The binder covers a patch of a Vibrio quintilis toxin where a strand and neighbouring helices present hydrophobic side chains among charged and polar ones. The binder is a nanobody, numbered sequentially along its chain rather than by an antibody scheme. Every structure and binding effect described here is computed, and none is measured.

Target sequence: MYMMKLLLAPVAQSDLKHIWQFGVDNWGVTKSNQYIDAIKSAFLTLMKQPSIGLERPGLLQDLRSHSVKSHTIFYRVLTDRVEIIRILHNRQDPGLHL

Starting nanobody: QVQLVESGGGLVQAGDSLRLACAASGITFSLYTMGWFRQAPGKEREYIARISYRGGRTYYADSVKGRYTISRDNAKNTAYLQMNSLKPEDTANYYCAAALIDTGDEDPDVYVYWGQGTQVTVSS

Predicted structure:
């Protein structure tokens, strides 16, 4: 497998929007875009190496997590794609948001 | 649900201009790089152009450079492809697509959403 496709769940799309908007409101567009770019780079890493994330079966079956900056990407590996489930701030309790 | 809907295709003569539009719904449009691809019968899908989500950087395939201009209007959730000096070899089904990844975005596999396509036919 060379590179898997990416699927972003609707709630994860909302997570990304809120992360971007929070960054804009607190640090401005340039800094927020740089932060989003780091998250997008992590997506690319997961598309190439989907098994690198920590397995999280205590939260959900087949769930993995991967840290980037102050956030954690929660995802699962499907047959032909990586599905991004949530992108939560490290201070959030993932059990309350999954 | 995410939808990308292309419009503006049709039959034109060589030398004419045409403007394609790609209306997006169900995504936060300002966070996506938008791209255009085309596919002629019997050929592989060809990368044409893309415009970064940060609203300024545009890139073009050599085959269309200088003749096509990609743009976006984030307030209308729409990307555009202005095609000038059209040639019969530009005849193809044109697809818009959206990507979260800015690296390798000439590769169709990095685009997460695709439109259904709009046909452009250029007669001699």
């Amino acid at each position: 497998m060379y590179m898997m496709k990416l699927l972003l769940a609707p709630v994860a799309q909302s997570d990304l929007k809120h992360i971007w908007q929070f960054g804009v409101d607190n640090w401005g567009v340039t800094k927020s875009n740089q932060y989003i770019d780091a998250i997008k780079s992590a997506f690319l890493t997961l598309m190439k190496q989907p098994s690198i994330g920590l397995e999280r079966p205590g939260l959900l079956q087949d769930l993995r997590s991967h840290s980037v900056k102050s956030h954690t990407i929660f995802y699962r590996v499907l047959t032909d794609r990586v599905e991004i489930i949530r992108i939560l701030h490290n201070r959030q309790d993932p059990g309350l948001h999954l | 649900q995410v939808q990308l809907v292309e419009s503006g295709g049709g039959l034109v003569q060589a030398g004419d201009s045409l403007r394609l539009a790609c209306a997006a719904s169900g995504i936060t449009f300002s966070l996506y790089t938008m791209g255009w691809f085309r596919q002629a019968p019997g050929k592989e899908r060809e990368y044409i152009a893309r415009i970064s989500y940060r609203g300024g950087r545009t890139y073009y395939a050599d085959s269309v450079k200088g003749r096509y201009t990609i743009s976006r209007d984030n307030a209308k959730n729409t990307a555009y492809l202005q095609m000038n000096s059209l040639k019969p070899e530009d005849t193809a089904n044109y697809y818009c697509a959206a990507a979260l990844i800015d690296t390798g975005d000439e590769d169709p596999d990095v685009y997460v959403y695709w439109g259904q396509g709009t046909q452009v036919t250029v007669s001699s």

At the outset, the nanobody's CDR1 loop reaches the toxin's Trp20 and Lys40, and CDR2 meets Asn33, Asp37 and Lys40. CDR3 spans the toxin's strand and helical residues such as Phe43 and Leu44. Each variant is compared with the baseline, the best design up to that point.

## Variant 1: Y32S and Y53F

Predicted binding by the Y32S, Y53F variant falls far below that of the baseline. In CDR1, Tyr32 only grazes the toxin's Leu8 and Gln13, while Tyr53 in CDR2 hydrogen-bonds to its Asp37 and rests against Lys40. The swaps remove one ring and the other's hydroxyl. The variant cannot be placed reliably, and neither swap can be blamed alone.

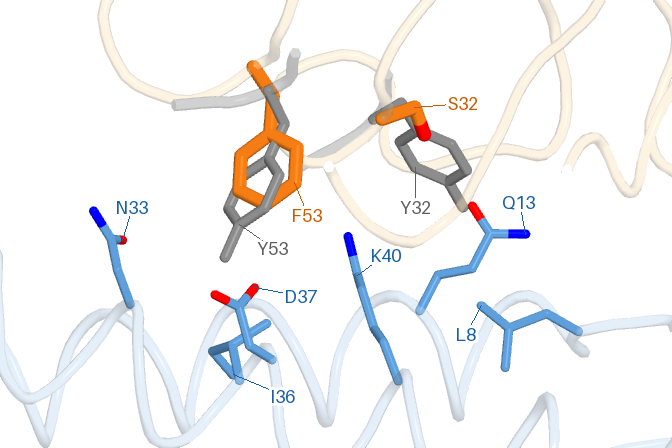
Y32S and Y53F near the toxin's Gln13, Asp37 and Lys40, with old side chains gray, new ones orange and target residues blue. Only one of the repeated predictions is pictured each time, with dashes for its possible hydrogen bonds; a bond that most other predictions lack is treated as absent in the text.

## Variant 2: T28Y and L31V

T28Y with L31V is worth a look, because it improves predicted binding. In CDR1, Thr28 merely brushes the toxin's Lys17, whereas Tyr28 lies against Leu16 and Lys17 and makes a backbone hydrogen bond with Gln13. Val31 gives up leucine's contact with the toxin's Trp20 but keeps the backbone hydrogen bond with Lys40. Elsewhere, the binder's Tyr32 settles against Gln13 and its Ile101 reaches Met47. Both swaps join the baseline, with the credit undivided.

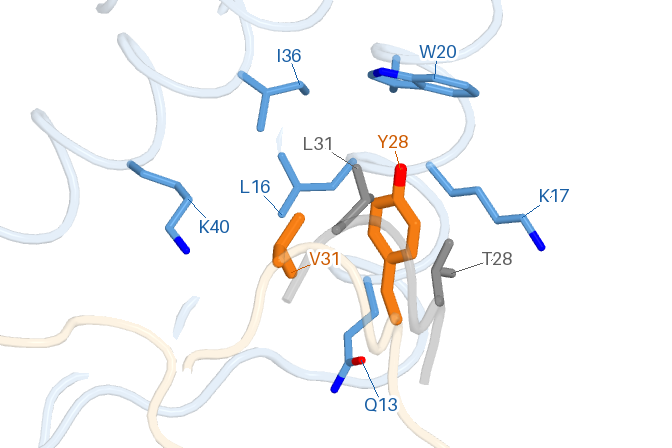
T28Y and L31V beside the toxin's Gln13, Leu16, Lys17, Trp20 and Lys40.

## Variant 3: D109N

D109N is probably a wash for predicted binding. Aspartate and asparagine alike only skim the toxin's Lys5, suggesting that this CDR3 charge contributes little. The binder's Leu100 and Ile101 lose contact with Phe43 without evident cost. Asp109 stays.

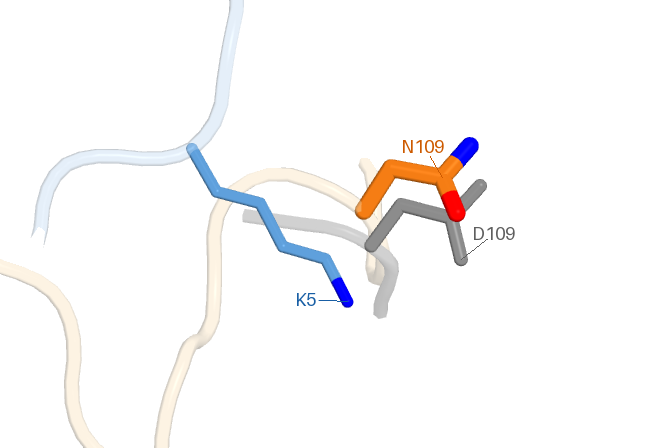
D109N next to the toxin's Lys5.

## Variant 4: A99N

Predicted binding by the A99N variant surpasses that of the baseline. Neither side chain at this CDR3 position touches the toxin consistently, so the contacts do not explain the gain. An effect on loop shape is conceivable. Asn99 is carried forward.

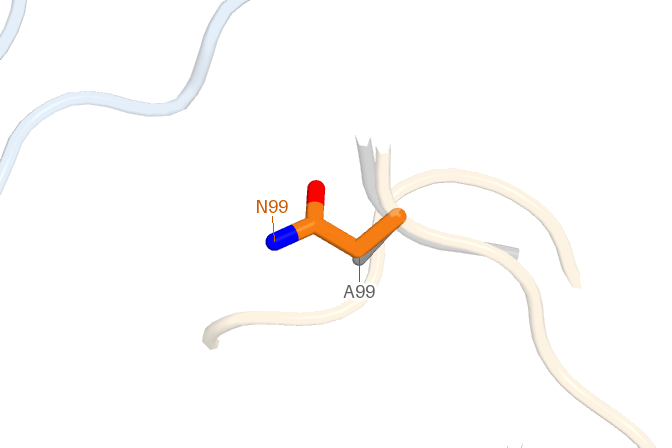
A99N, with no target residue close enough to draw.

## Variant 5: V31L

V31L deserves a look, because it severely impairs predicted binding. Leucine keeps the backbone hydrogen bond with the toxin's Lys40 and adds contact with Leu16, but the binder's Ile27 loses touch with Gln13. The longer side chain may nudge CDR1 out of place, so an extra contact need not help. Val31 stays.

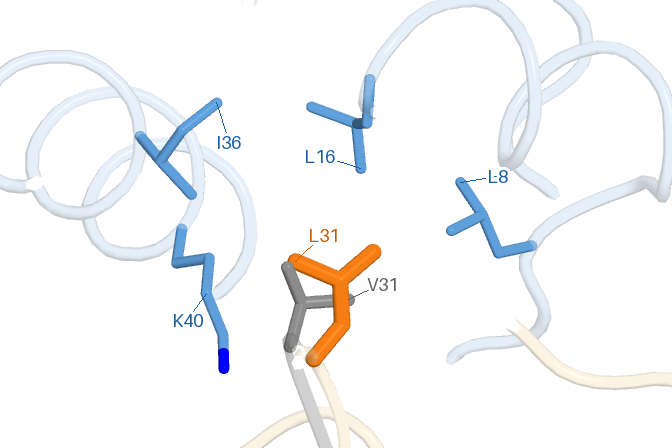
V31L among the toxin's Leu8, Leu16, Ile36 and Lys40.

## Variant 6: V31Y

V31Y brings a probable large impairment in predicted binding. Valine allows a backbone hydrogen bond with the toxin's Lys40, but with tyrosine no dependable binding position emerges. A ring is plausibly too bulky here, and the swap is dropped.

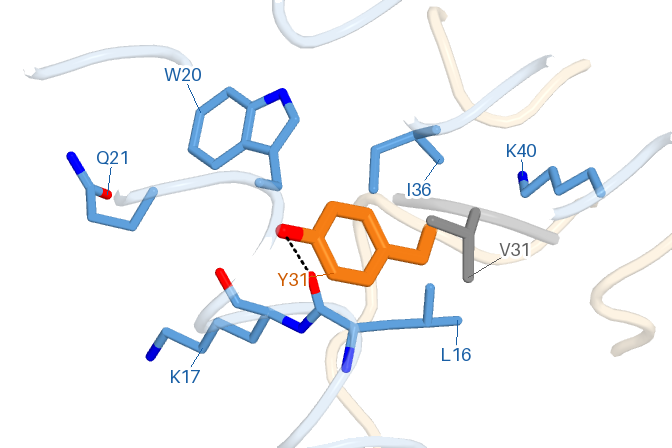
V31Y near the toxin's Leu16, Trp20, Ile36 and Lys40.

## Variant 7: Y53S

Predicted binding by the Y53S variant exceeds that of the baseline. Tyr53 hydrogen-bonds to the toxin's Asp37 and leans on Lys40, whereas serine hardly reaches Lys40. The lost contacts do not account for an improvement, though a smaller residue may let CDR2 sit more comfortably. Ser53 joins the baseline.

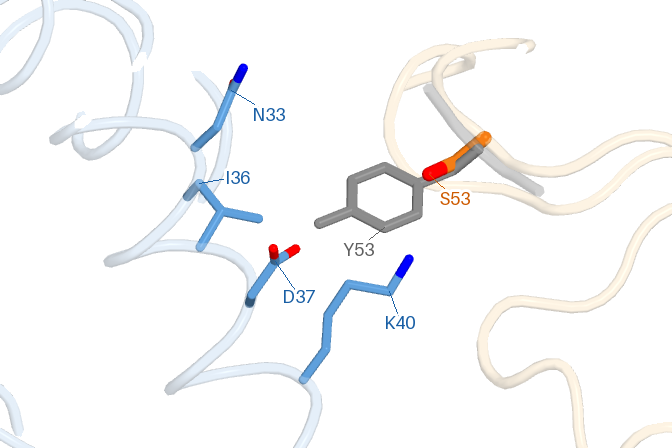
Y53S beside the toxin's Asn33, Ile36, Asp37 and Lys40.

## Variant 8: R54S

R54S merits attention, because it greatly weakens predicted binding. In CDR2, Arg54 lies along the toxin's Asn33 and forms a salt bridge with Asp37. Serine, short and neutral, does neither, and a new hydrogen bond from the binder's Ser53 to Lys40 apparently cannot compensate. Arg54 stays.

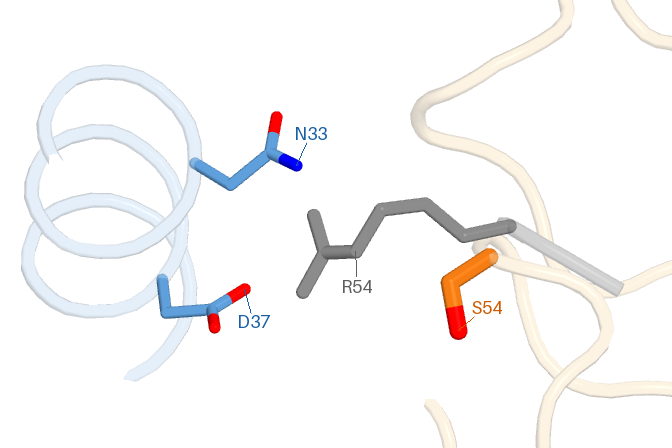
R54S opposite the toxin's Asn33 and Asp37.

## Variant 9: V112Q

V112Q is a probable setback for predicted binding. In CDR3, Val112 sits against Lys5 and Leu7 on the toxin's strand, while glutamine retains only Leu7. The binder also loses Asp109's backbone hydrogen bond with Lys5 and Ile101's contact with Lys40. A compact nonpolar group seems to suit the strand better, and Val112 stays.

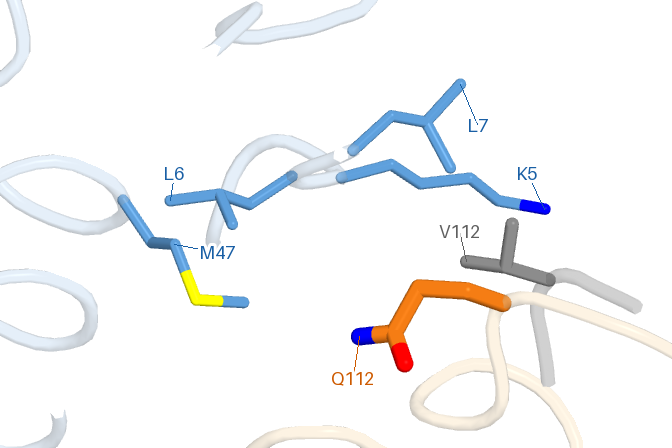
V112Q against the toxin's Lys5, Leu6 and Leu7.

## Variant 10: Y28T

Predicted binding by the Y28T variant trails far behind that of the baseline. Restoring threonine removes the ring that covers the toxin's Leu16 and Lys17, and the complex can no longer be modelled with confidence. This lone reversal shows that Tyr28 matters in its own right, and it stays.

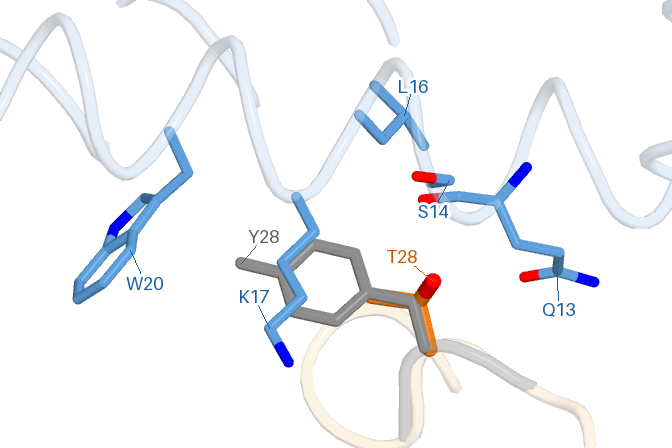
Y28T, overlaid on the baseline's pose, near the toxin's Gln13, Leu16 and Lys17.

## Variant 11: V31D

V31D is worth examining, because it sharply reduces predicted binding. Valine's backbone hydrogen bond with the toxin's Lys40 gives way to an uncertain placement of the whole binder. Aspartate is small, but its charge may be costly beside the toxin's Leu16 and Ile36, even with Lys40 nearby. The swap is dropped.

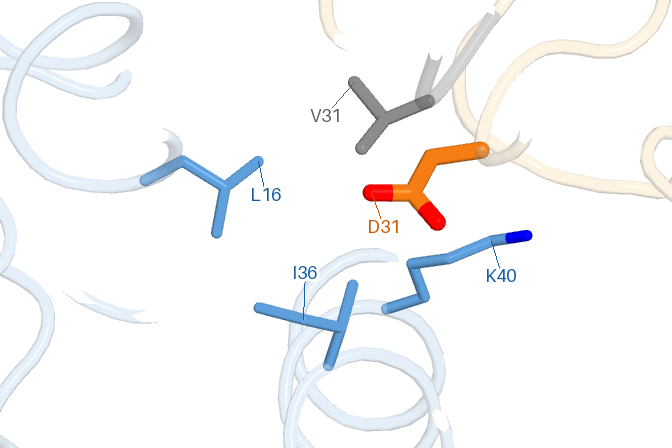
V31D among the toxin's Leu16, Ile36 and Lys40.

## Variant 12: R54Q

R54Q means a probable steep loss of predicted binding. Glutamine preserves the contact with the toxin's Asn33 but cannot form the salt bridge with Asp37, and the binder's Ser53 again hydrogen-bonds to Lys40. Together with R54S, this points to the charge pair as arginine's main contribution. Arg54 stays.

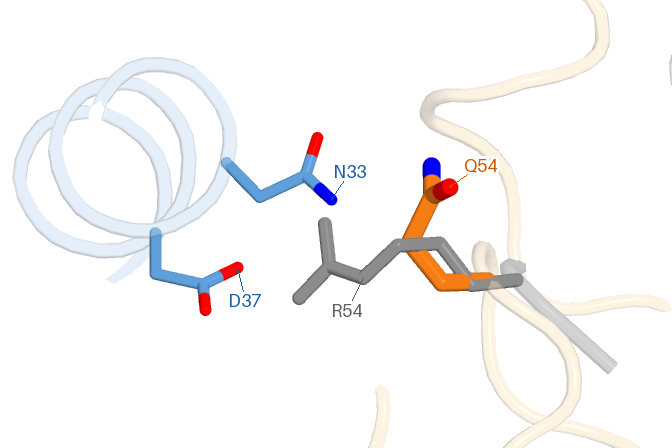
R54Q opposite the toxin's Asn33 and Asp37.

## Variant 13: Y28L

Predicted binding by the Y28L variant is far weaker than that of the baseline. Leucine touches the toxin's Lys17 and Trp20, but loses tyrosine's contact with Leu16 and the backbone hydrogen bond with Gln13. The binder's Tyr32 also leaves Gln13, although its Tyr113 gains a hydrogen bond there. Hydrophobicity alone seems insufficient, and Tyr28 stays.

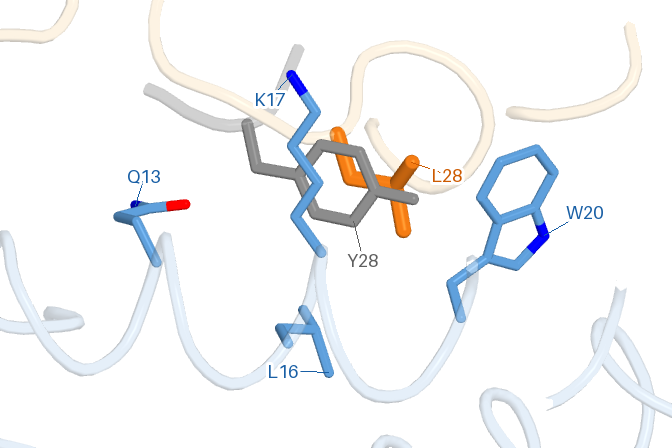
Y28L beside the toxin's Gln13, Leu16, Lys17 and Trp20.

## Variant 14: Y32T

Y32T repays a look, because it badly impairs predicted binding. Tyr32 both rests on and hydrogen-bonds to the toxin's Gln13, whereas threonine, probably too short, makes no lasting contact. The binder's Ile27, Leu100 and Ile101 lose contacts too, and a new salt bridge from its Asp102 to Lys40 does not make up the difference. Tyr32 stays.

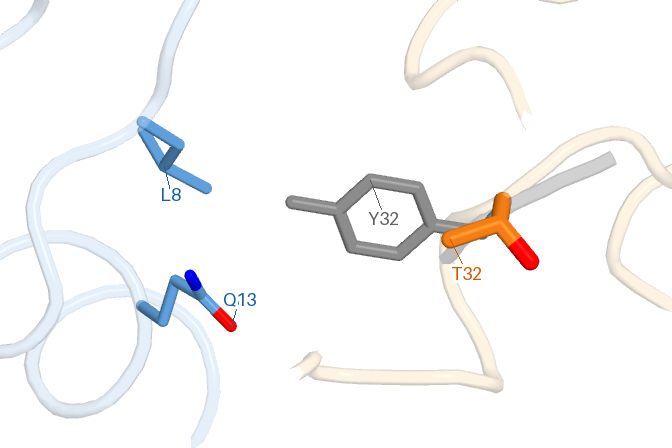
Y32T near the toxin's Leu8 and Gln13.

## Variant 15: V31L

V31L, now alongside Ser53, is a probable impairment to predicted binding. Leucine again keeps the backbone hydrogen bond with the toxin's Lys40 and reaches Leu16. The binder's Ile27 leaves Gln13, and this time its Tyr28 leaves Leu16, suggesting that leucine competes with the ring for space. Val31 stays.

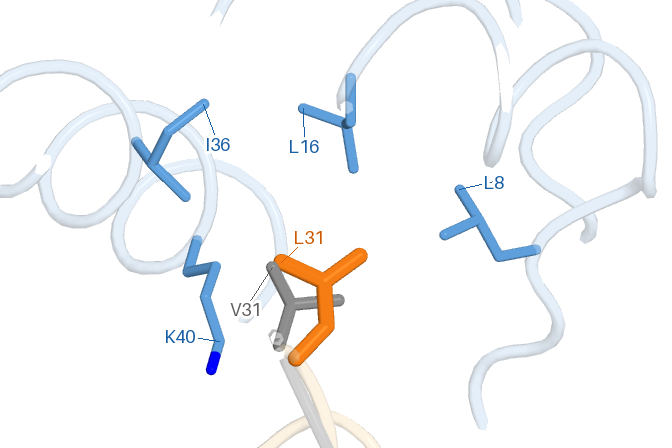
V31L among the toxin's Leu8, Leu16, Ile36 and Lys40.

## Variant 16: Y32N and S53Y

Predicted binding by the Y32N, S53Y variant lags far behind that of the baseline, and its placement is unreliable. The swaps remove the ring that engages the toxin's Gln13 and restore bulk where serine only grazes Lys40. Earlier variants give reason to suspect each, but their shares cannot be separated. Neither is kept.

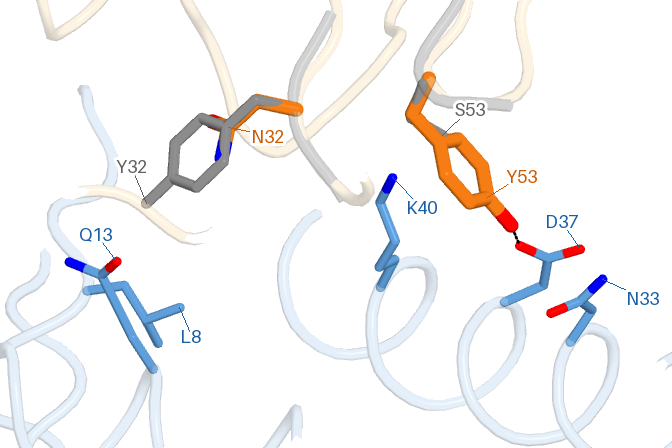
Y32N and S53Y near the toxin's Gln13, Asp37 and Lys40.

## Variant 17: I27Q and Y28H

I27Q with Y28H is worth a look, because it greatly lowers predicted binding. In the baseline, Ile27 touches the toxin's Gln13 and Tyr28 covers Leu16 and Lys17. Their replacements yield no trustworthy complex. More polar side chains may suit this helix poorly, though either swap could be responsible. Both are dropped.

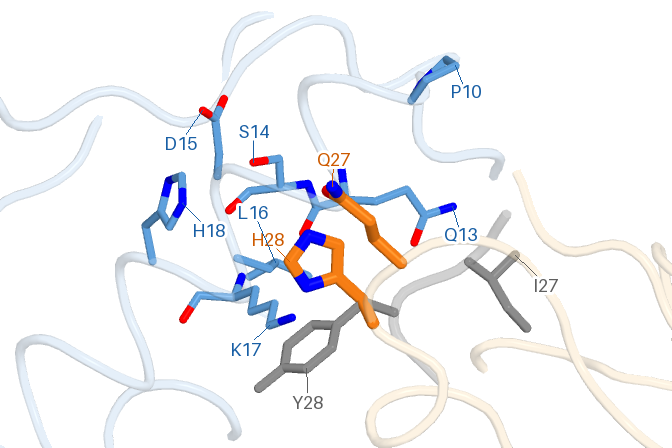
I27Q and Y28H, overlaid on the baseline's pose, near the toxin's Gln13, Leu16 and Lys17.

## The resulting design

The best design is variant 7, carrying T28Y, L31V, Y53S and A99N. Its predicted binding is far better than the starting nanobody's, and its interface is modelled with confidence.

Final nanobody: QVQLVESGGGLVQAGDSLRLACAASGIYFSVYTMGWFRQAPGKEREYIARISSRGGRTYYADSVKGRYTISRDNAKNTAYLQMNSLKPEDTANYYCAANLIDTGDEDPDVYVYWGQGTQVTVSS

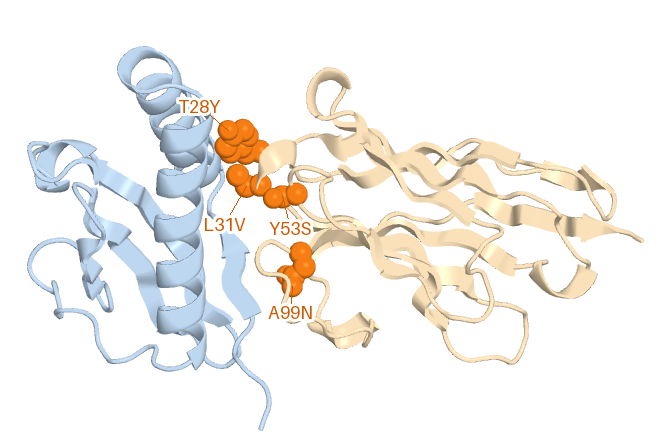
The final complex, with the toxin pale blue, the nanobody pale orange and side chains that differ from the start as orange spheres.

In CDR1, the predictions favor tyrosine at 28 over the toxin's Leu16 and Lys17, tyrosine at 32 against Gln13, and a compact nonpolar valine at 31. In CDR2, they favor serine over tyrosine at 53 and positively charged arginine at 54, paired with the toxin's Asp37.

In CDR3, they favor valine at 112 against the strand and, for unclear reasons, asparagine at 99, while the charge at 109 seems dispensable. The binder's Leu100 and Ile101 cover the hydrophobic patch of Leu8, Phe43, Leu44 and Met47, though neither is tested by a swap.

The predictions argue against shrinking the tyrosines at 28 and 32, adding bulk or negative charge at 31, neutralizing 54, or placing polar glutamine at 112.